# Dressing a Helical Groove: A Minibinder on Kinesin Light Chain

The surface at issue is a ridged, mostly helical face of kinesin light chain from *Rotaria*, the part of the kinesin motor that helps connect it to cargo. The chain shown may be only one domain of the protein.

Target sequence: MALVIFQKHRPLDHPDLGIAHNSIGSVYGSLGEHDLAMEHFNLSLKIYKKSLPPEHPHVAMTLENMGLAHEDNDDLEQALVFYKKAASIFRHCLPLTHPRVIEIESDVQRILSSLK

One side of this face is greasy, built around target residues I19, A20, I24, V27, Y28 and L31. The other is polar and charged, with N22, H58, E64, N65, E71, D72, E103 and D107, and with R100 and R110 as basic exceptions. The binder is a 94-residue minibinder.

Starting binder sequence: RRRRRRRRRFSAEVRELLKGILDLLMEQAEFLDDDDDAEEFRAILRDLADRLDEVDVDDDDSDRDSRKMRVRKRNFRYLAYGDEDDEEEEEEAR

Here is the predicted structure of the unmutated complex.
């Protein structure tokens, strides 16, 4: 019953829709719709740039989703780019021993090994 | 040499989680102004719901499913609760 967005709506890039577009992108990615997934992830990032600092965990989460989508699409070099961006943000926000930092660093190493 | 990265297999848990995400988004769409942007948003959600009804459900997805499942669950929690409690996510990750 919790509601996050009950305010009068503005355009689709409204700050409260950043999480929504990230979620839509993840659903499209799960369905194999790579181009549509990227479109919504980029809308999410555009919204976050207006309302959040650039090294915010939500920005990193969307970048991680983009990395995952590129990996599913066999674009391993692009997946690495996005995973590294997410890792950089998580290292800025969290202790280096934090599970999210360890997890994303493991994703980076896994992709690097696949590229050899 | 053939591409075999087409992923259309969903566990029942994944499909239910994705449907839950769409249900929450549909609730949010009810509070949008009734304009062209809101109609586009709702049309996207209906299309996704139709596509989720067409996927094959198969429970033999293994290592990739568990890592993707953690990412999907985090996305769901942020959509459902917003920024209410990032500390719960940290405790679950431990």

Its helices 1 and 2 lay leucines and other nonpolar side chains on the greasy side, while helix 4 sets arginines, K68, N75 and Y78 against the polar side. Structures and binding effects alike are computed here, not measured; they are plausible, but remain predictions. Each trial alters the template, meaning the best design so far, and a change is carried forward only if the result is predicted to bind better.

## Trial 1: R5->I + R7->Q

With R5->I + R7->Q installed, the binder is predicted to prove an equivalent binder, and the template stays as it is. Both residues sit in the binder's loose N-terminal loop. R5 only grazes target D72 and N73, and I5 loses even that; position 7 has no steady partner before or after. Removing charge where nothing firm holds it probably costs little.

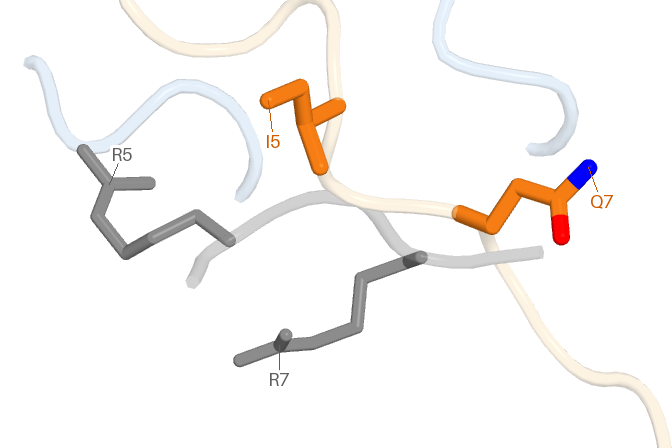
Close-up of R5->I + R7->Q, old side chains gray and new ones orange, with no target residue (these would be blue) near enough to be drawn. Throughout, dashed lines are the polar contacts of just the one model drawn; the description keeps to bonds found in a majority of the models.

## Trial 2: F10->I

F10->I is worth a look, because it is predicted to improve binding to the target; I10 enters the template. This loop residue precedes helix 1. F10 packs against target S30 and L31, whereas I10 only brushes them. The gains lie elsewhere: binder L18 reaches target L31, I44 packs against H40, and D47 hydrogen-bonds to Y28. Presumably the smaller side chain lets its neighbors settle closer.

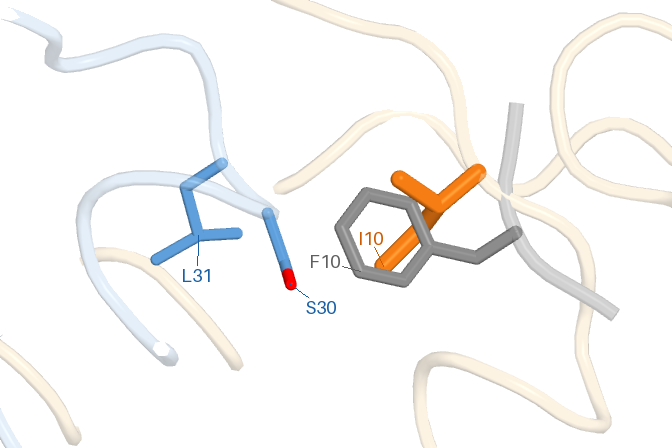
Close-up of F10->I beside target residues S30 and L31.

## Trial 3: L18->P + L48->R

What L18->P + L48->R does, basically, is reduce predicted binding, and by a wide margin; the template is kept. In the template, L18 on helix 1 packs against target V27, S30 and L31, and L48 on helix 2 against I24, V27 and Y28. The altered binder has no reliable modelled placement, so its new contacts can't be read. Proline disrupts helices and arginine brings charge to a greasy surface; either could contribute, and the trial doesn't separate them.

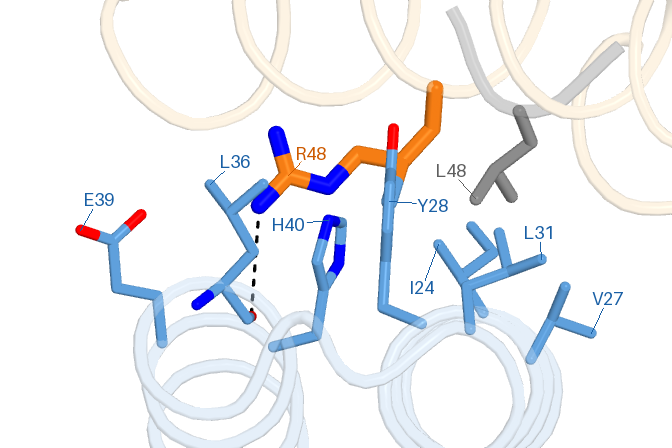
Close-up of L48->R in the neighborhood of target residues I24, V27, Y28, L31, L36, E39 and H40.

## Trial 4: D83->T + A93->L

For D83->T + A93->L, the entry reads: binder predicted to be on par with the template, which is retained. D83, in a loop after helix 4, hydrogen-bonds to target H58, and T83 does not. Position 93, near the C-terminus, touches nothing steadily in either form. Binder L79 gains packing on target I19. The D83 bond appears dispensable, perhaps because the template's Y78 also bonds to H58.

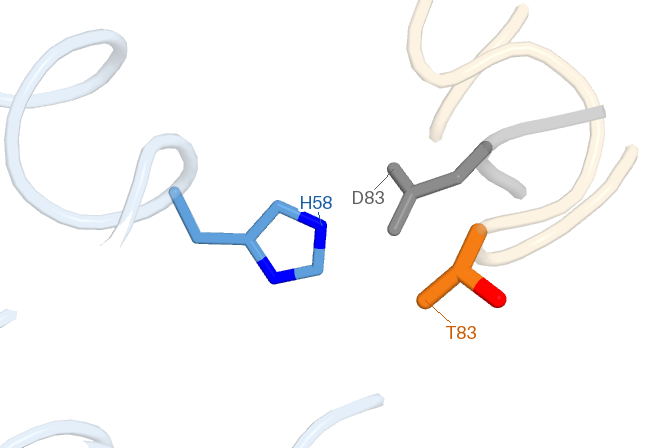
Close-up of D83->T near target residue H58.

## Trial 5: F41->L + L48->Q + Y78->L

Here's the takeaway for F41->L + L48->Q + Y78->L: predicted binding deteriorates severely, and the template stands. F41 on helix 2 packs against target A20 and I24; its helix neighbor L48 covers I24, V27 and Y28. On helix 4, Y78 packs against I19, H58 and M61 and hydrogen-bonds to H58. The model finds no trustworthy placement for the variant. Glutamine's polarity suits L48's greasy surroundings poorly, and L78 cannot make a side-chain hydrogen bond, but the shares of blame are unknown.

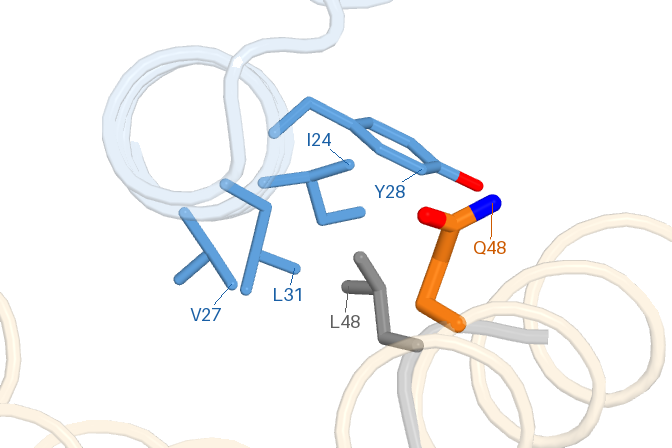
Close-up of L48->Q, laid onto the earlier design's pose, with target residues I24, V27, Y28 and L31.

## Trial 6: R74->Y + N75->D + Y78->I

Scored: R74->Y + N75->D + Y78->I. Predicted verdict: a heavy loss, so nothing is carried forward. All three positions lie on helix 4. R74 forms salt bridges with target E64 and E103; Y74 instead packs against S26, F41, N65 and L68. N75's hydrogen bonds to N22 and N65 give way to a D75 salt bridge with R100. I78 merely grazes I19, losing Y78's hold on H58 and M61. The binder also shifts, and binder L18 loses target L31. One new salt bridge probably doesn't repay the polar contacts lost.

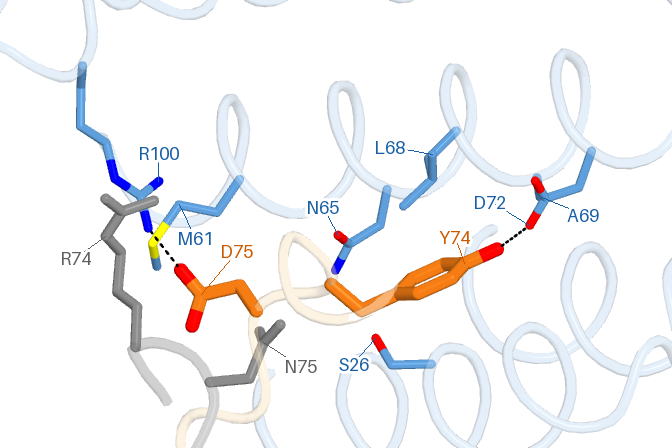
Close-up of R74->Y + N75->D, old binder laid onto the new pose, with target residues S26, M61, N65, L68, A69, D72 and R100.

## Trial 7: N75->Q

With N75->Q installed, the binder is predicted to prove an inferior binder, and N75 stays in the template. This is a single change on helix 4, so the effect belongs to it. N75 hydrogen-bonds to target N22 and N65 and packs against M61; Q75 bonds to S26 instead. On helix 1, L18 loses S30 and L31, and I21 loses V27, though L22 and L52 gain V27. The two side chains carry the same amide group, so the extra length is the likely culprit.

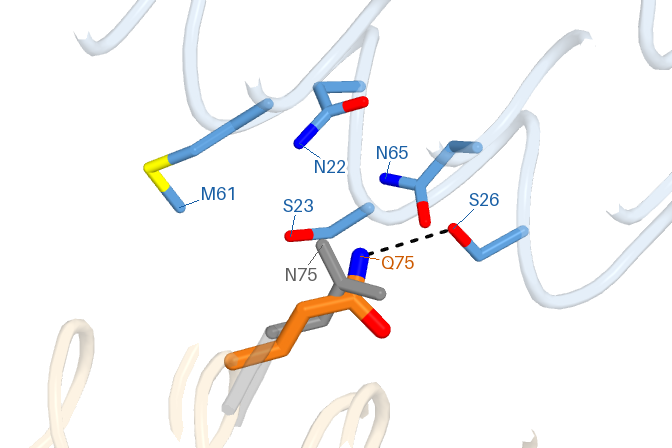
Close-up of N75->Q among target residues N22, S23, S26, M61 and N65.

## Trial 8: F31->Q + R51->W + K68->H

F31->Q + R51->W + K68->H is worth a look, because it is predicted to impair binding to the target badly; the template is unchanged. F31, at the end of helix 1, only skims target Q7 and K8, and Q31 finds nothing steady. On helix 2, W51 still packs against Y28, L31 and E33 but loses R51's salt bridge with E33. On helix 4, H68 trades K68's salt bridge with D72 for a hydrogen bond. The binder shifts, and L18, I44 and D47 each lose a contact. Weaker charge pairing may be part of the cause.

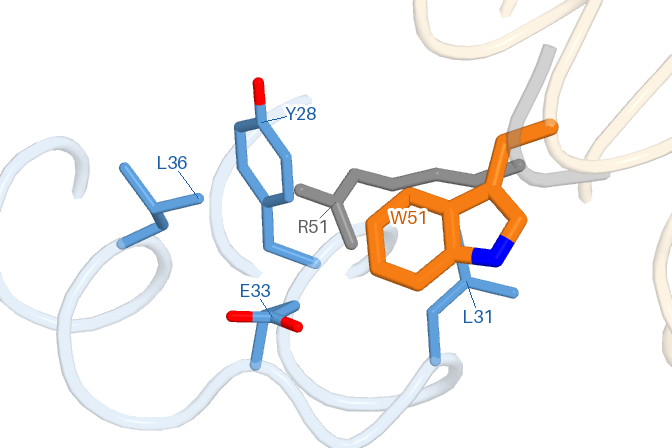
Close-up of R51->W with target residues Y28, L31, E33 and L36.

## Trial 9: D33->E + R74->A + Y78->Q

What D33->E + R74->A + Y78->Q does, basically, is leave predicted binding as it was, so the template is retained. In its loop, D33 packs against target K8 and H9 and hydrogen-bonds to H9; E33 holds neither. A74 drops the salt bridges with E64 and E103, but also R74's closeness to the like-charged R100. Q78 keeps Y78's packing on I19, H58 and M61 and its bond to H58, and adds one to N22. Polar Q78 seems to suit this mixed patch, which may offset losses elsewhere.

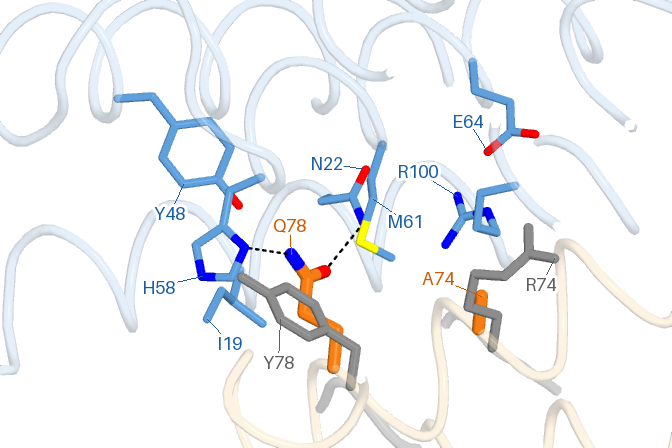
Close-up of R74->A + Y78->Q with target residues I19, N22, Y48, H58, M61, E64 and R100.

## Trial 10: R1->S + I21->M

For R1->S + I21->M, the entry reads: binder predicted to be tighter than the template, and both changes are carried forward. Position 1 has no steady target contact in either form. On helix 1, I21 packs against target V27, while M21 reaches both S23 and V27. Nearby, binder L25 gains I24, and L79 gains I19 and S23. The longer methionine is the likelier source of the gain, though the two changes aren't tested apart.

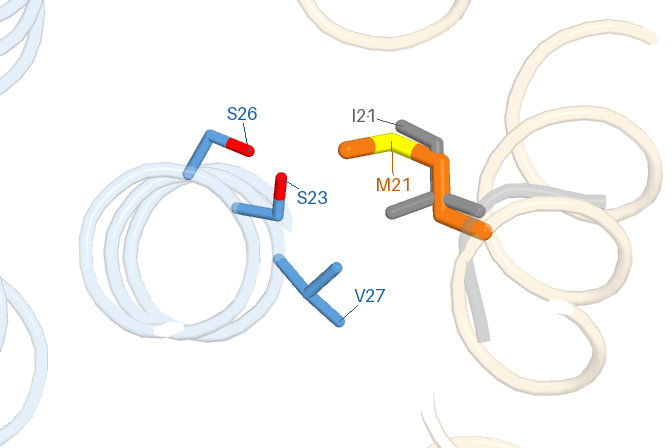
Close-up of I21->M with target residues S23, S26 and V27.

## Trial 11: R2->L + M21->K + R70->F

Here's the takeaway for R2->L + M21->K + R70->F: predicted binding deteriorates sharply, and the template remains. Position 2 is free of the target throughout. K21 loses M21's packing on target S23 and V27, and F70, on helix 4, loses R70's salt bridge with E103. The binder shifts; R8 and R74 pick up salt bridges with D72 and D107, but L25 lets go of S23 and I24. A charge on the greasy side and a ring in place of a charge partner both look ill-suited.

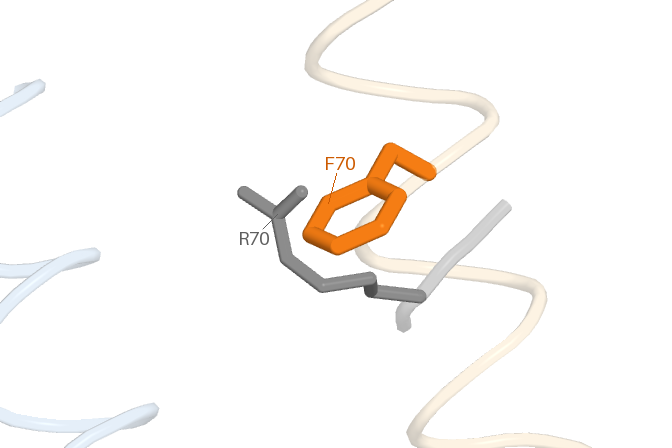
Close-up of R70->F, old binder laid onto the new pose, with no target residue near enough to be drawn.

## Trial 12: R8->P + E40->A + V71->Q

Scored: R8->P + E40->A + V71->Q. Predicted verdict: neutral, and the template is kept. P8, in the N-terminal loop, packs against target L31, which R8 only grazes. A40, on helix 2, gives up a faint touch on L12. On helix 4, V71 packs against L68 alone; Q71 keeps that and adds packing and hydrogen bonds with E64 and N65. The contacts don't explain why these additions bring no predicted gain.

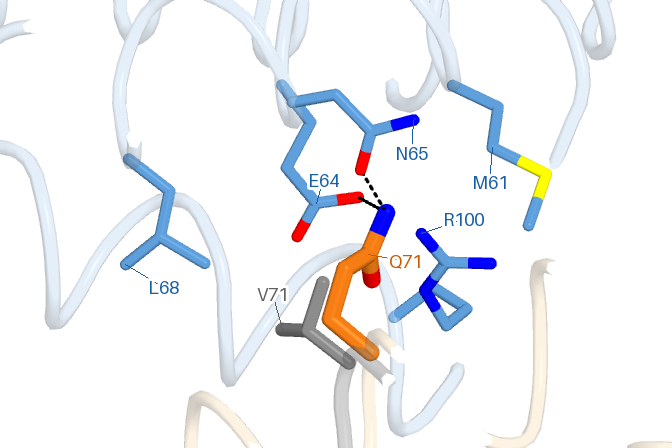
Close-up of V71->Q with target residues M61, E64, N65, L68 and R100.

## Trial 13: R8->K + E40->R + F41->M

With R8->K + E40->R + F41->M installed, the binder is predicted to prove an equivalent binder, and the template goes on unaltered. K8 packs against target L31 and G32. R40 has no steady contact. M41 keeps F41's packing on I24 but loses A20. The binder shifts, L25 loses I24, and D83 loses its bond to H58. M41 is still nonpolar, which may be why the change is tolerated in this company.

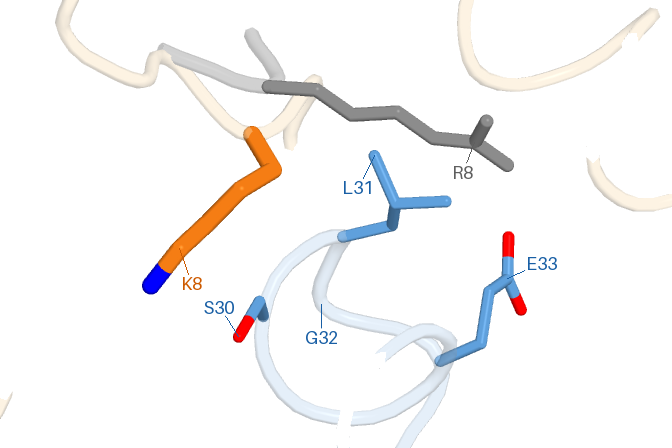
Close-up of R8->K with target residues S30, L31, G32 and E33.

## Trial 14: I10->G + D34->E + L45->M

I10->G + D34->E + L45->M is worth a look, because it is predicted to impair binding to the target severely; the template stays. G10 loses I10's light touch on target S30 and L31. E34, in the loop between helices 1 and 2, just grazes Q7. On helix 2, L45 packs against I24, while M45 packs against S23. The binder takes up a different pose, so the contacts can't show which change is responsible.

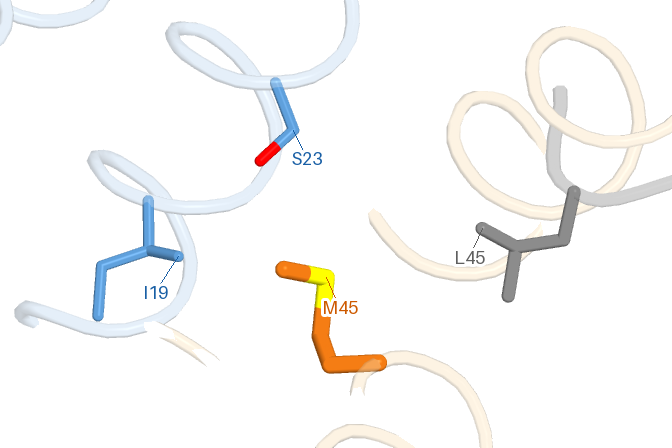
Close-up of L45->M, old binder laid onto the new pose, with target residues I19 and S23.

## Trial 15: Q28->D + K68->R + Y78->V

What Q28->D + K68->R + Y78->V does, basically, is leave predicted binding unmoved, and the template with it. Q28, on helix 1, barely meets target A20, and D28 misses it. R68 keeps K68's packing on L68 and salt bridge with D72, and adds one with E71. V78 still packs against I19, H58 and M61 but loses Y78's hydrogen bonds to Y48 and H58. The added salt bridge may offset those lost bonds.

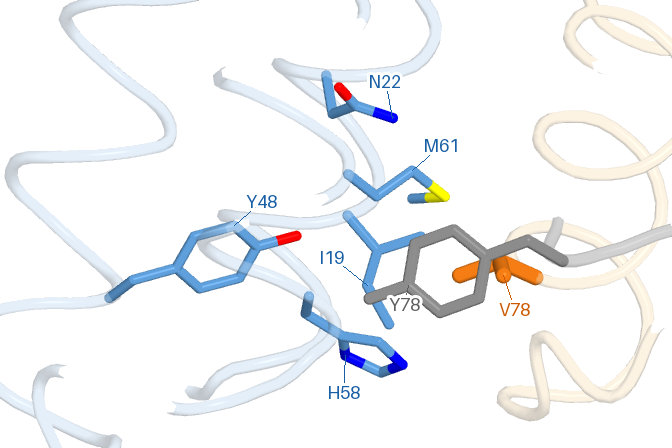
Close-up of Y78->V with target residues I19, N22, Y48, H58 and M61.

## Trial 16: K68->R + V71->Q + Y78->Q

For K68->R + V71->Q + Y78->Q, the entry reads: binder predicted to be tighter than the template, and all three helix 4 changes are carried forward. R68 pairs with target E71 and D72, despite lying near R110. Q71 hydrogen-bonds to E64 and N65 and still packs against L68. Q78 bonds to N22 and H58 while packing against I19 and M61. Binder R67 trades target E71 for E64. Together these side chains plausibly answer a polar, acidic surface better, but the credit can't be divided.

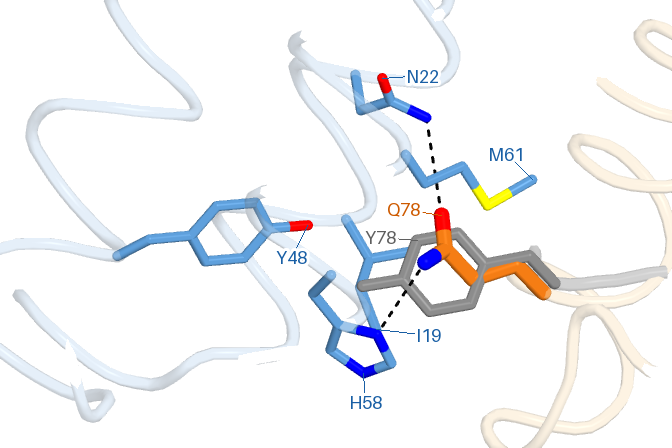
Close-up of Y78->Q with target residues I19, N22, Y48, H58 and M61.

## Trial 17: V14->L + Q28->M

Here's the takeaway for V14->L + Q28->M: predicted binding holds steady, and the template is not replaced. Both residues lie on helix 1. L14 packs against target S30, which V14 doesn't reach. M28 packs against F6 and A20, where Q28 only skims D16 and A20. N75 also gains a hydrogen bond to S26. The contacts don't explain why this extra coverage earns nothing.

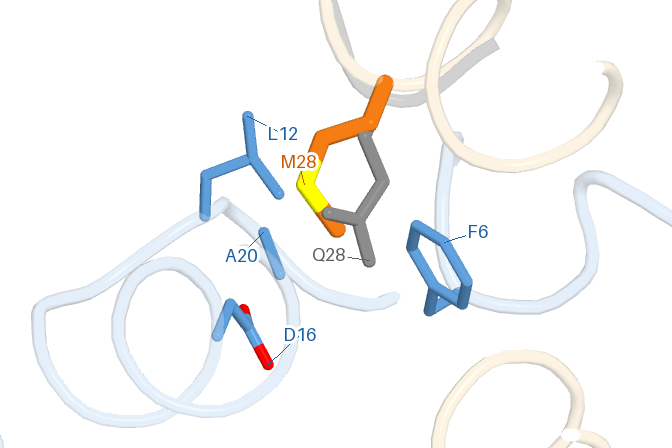
Close-up of Q28->M with target residues F6, L12, D16 and A20.

## Trial 18: R8->P + R74->K + L79->A

Scored: R8->P + R74->K + L79->A. Predicted verdict: a large loss, and the template is retained. P8 loses R8's packing on target L31 and G32. K74 keeps both the packing on R100 and the salt bridge with E103. A79, on helix 4, only grazes I19 and S23, where L79 packs firmly. Helix 1 loosens too, with L18 losing V27 and S30, and M21 losing V27. Alanine's small size probably leaves the greasy side underfilled, though P8 may contribute.

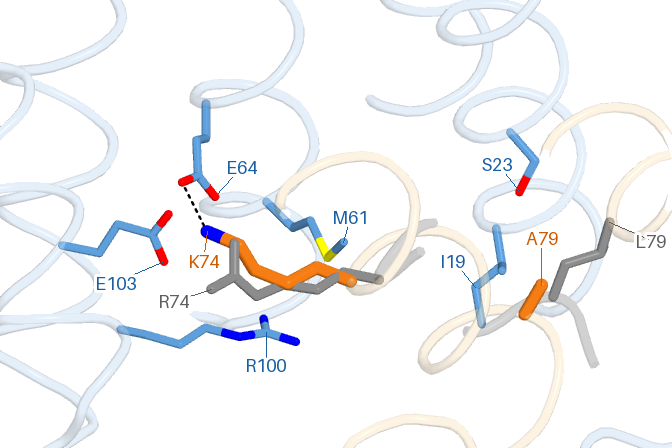
Close-up of R74->K + L79->A with target residues I19, S23, M61, E64, R100 and E103.

## Trial 19: Q28->M + V57->I

With Q28->M + V57->I installed, the binder is predicted to prove an equivalent binder, and the template stands. M28 again packs against target F6 and A20. Position 57, in a loop, has no steady target contact in either form. Binder F31 gains packing on target Q7. The added contacts, at the margin of the interface, seem to carry little weight.

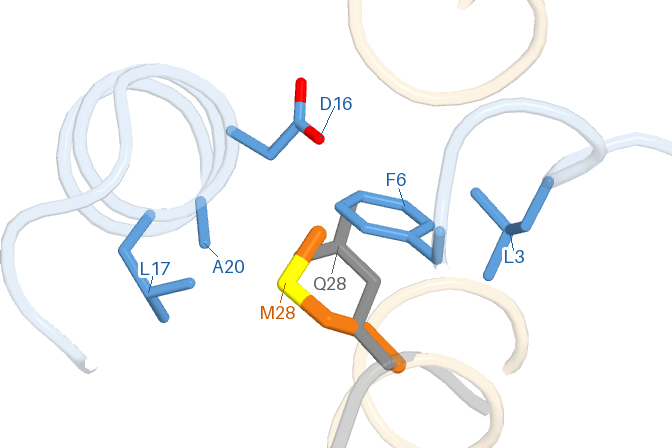
Close-up of Q28->M with target residues L3, F6, D16, L17 and A20.

## The best design

The overall best is the binder from trial 16, which carries F10->I, R1->S, I21->M, K68->R, V71->Q and Y78->Q. It is predicted to bind far better than the start, through an interface modelled with confidence.

Final binder sequence: SRRRRRRRRISAEVRELLKGMLDLLMEQAEFLDDDDDAEEFRAILRDLADRLDEVDVDDDDSDRDSRRMRQRKRNFRQLAYGDEDDEEEEEEAR

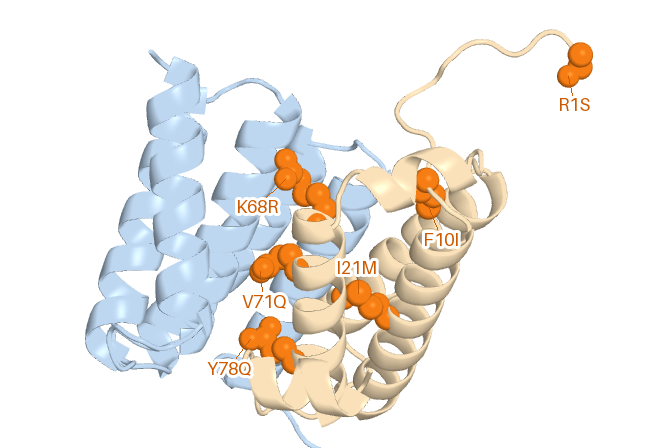
The whole final complex, target pale blue and binder pale orange, with side chains that differ from the start as orange spheres.

## What this target wants from a binder

On the greasy side, the predictions favor nonpolar side chains that fill space. Binder L18, M21, L25, F41, L45, L48 and L79 line target I19, A20, I24, V27, Y28 and L31. Polar or charged replacements at positions 21 and 48 appear only in variants predicted to be far worse, as does trimming L79 to alanine, always alongside other changes. Shape matters as well: at position 10, isoleucine alone is predicted to beat phenylalanine.

On the polar side, the predictions favor side chains matched to their partners. N75 has the clearest case, since lengthening it to glutamine is by itself predicted to weaken binding. Arginines at 67, 68 and 70 face target acids, and R51 pairs with E33. Q71 and Q78 combine hydrogen bonds with packing and belong to the best design, but neither shows a predicted gain in its other trial, so their value may depend on company. Position 78 also tolerates valine in one combination, while leucine and isoleucine appear only in heavy predicted losses. R74 is ambiguous, because alanine is tolerated in one combination.

The predictions give less weight to the edges: the first few loop residues, position 28 and the D83 bond to H58 can all change without a clear predicted cost. What they advise against is charge or polarity among the leucines, proline within helix 1, and giving up the paired charges and amide bonds of helix 4 for greasy or aromatic bulk.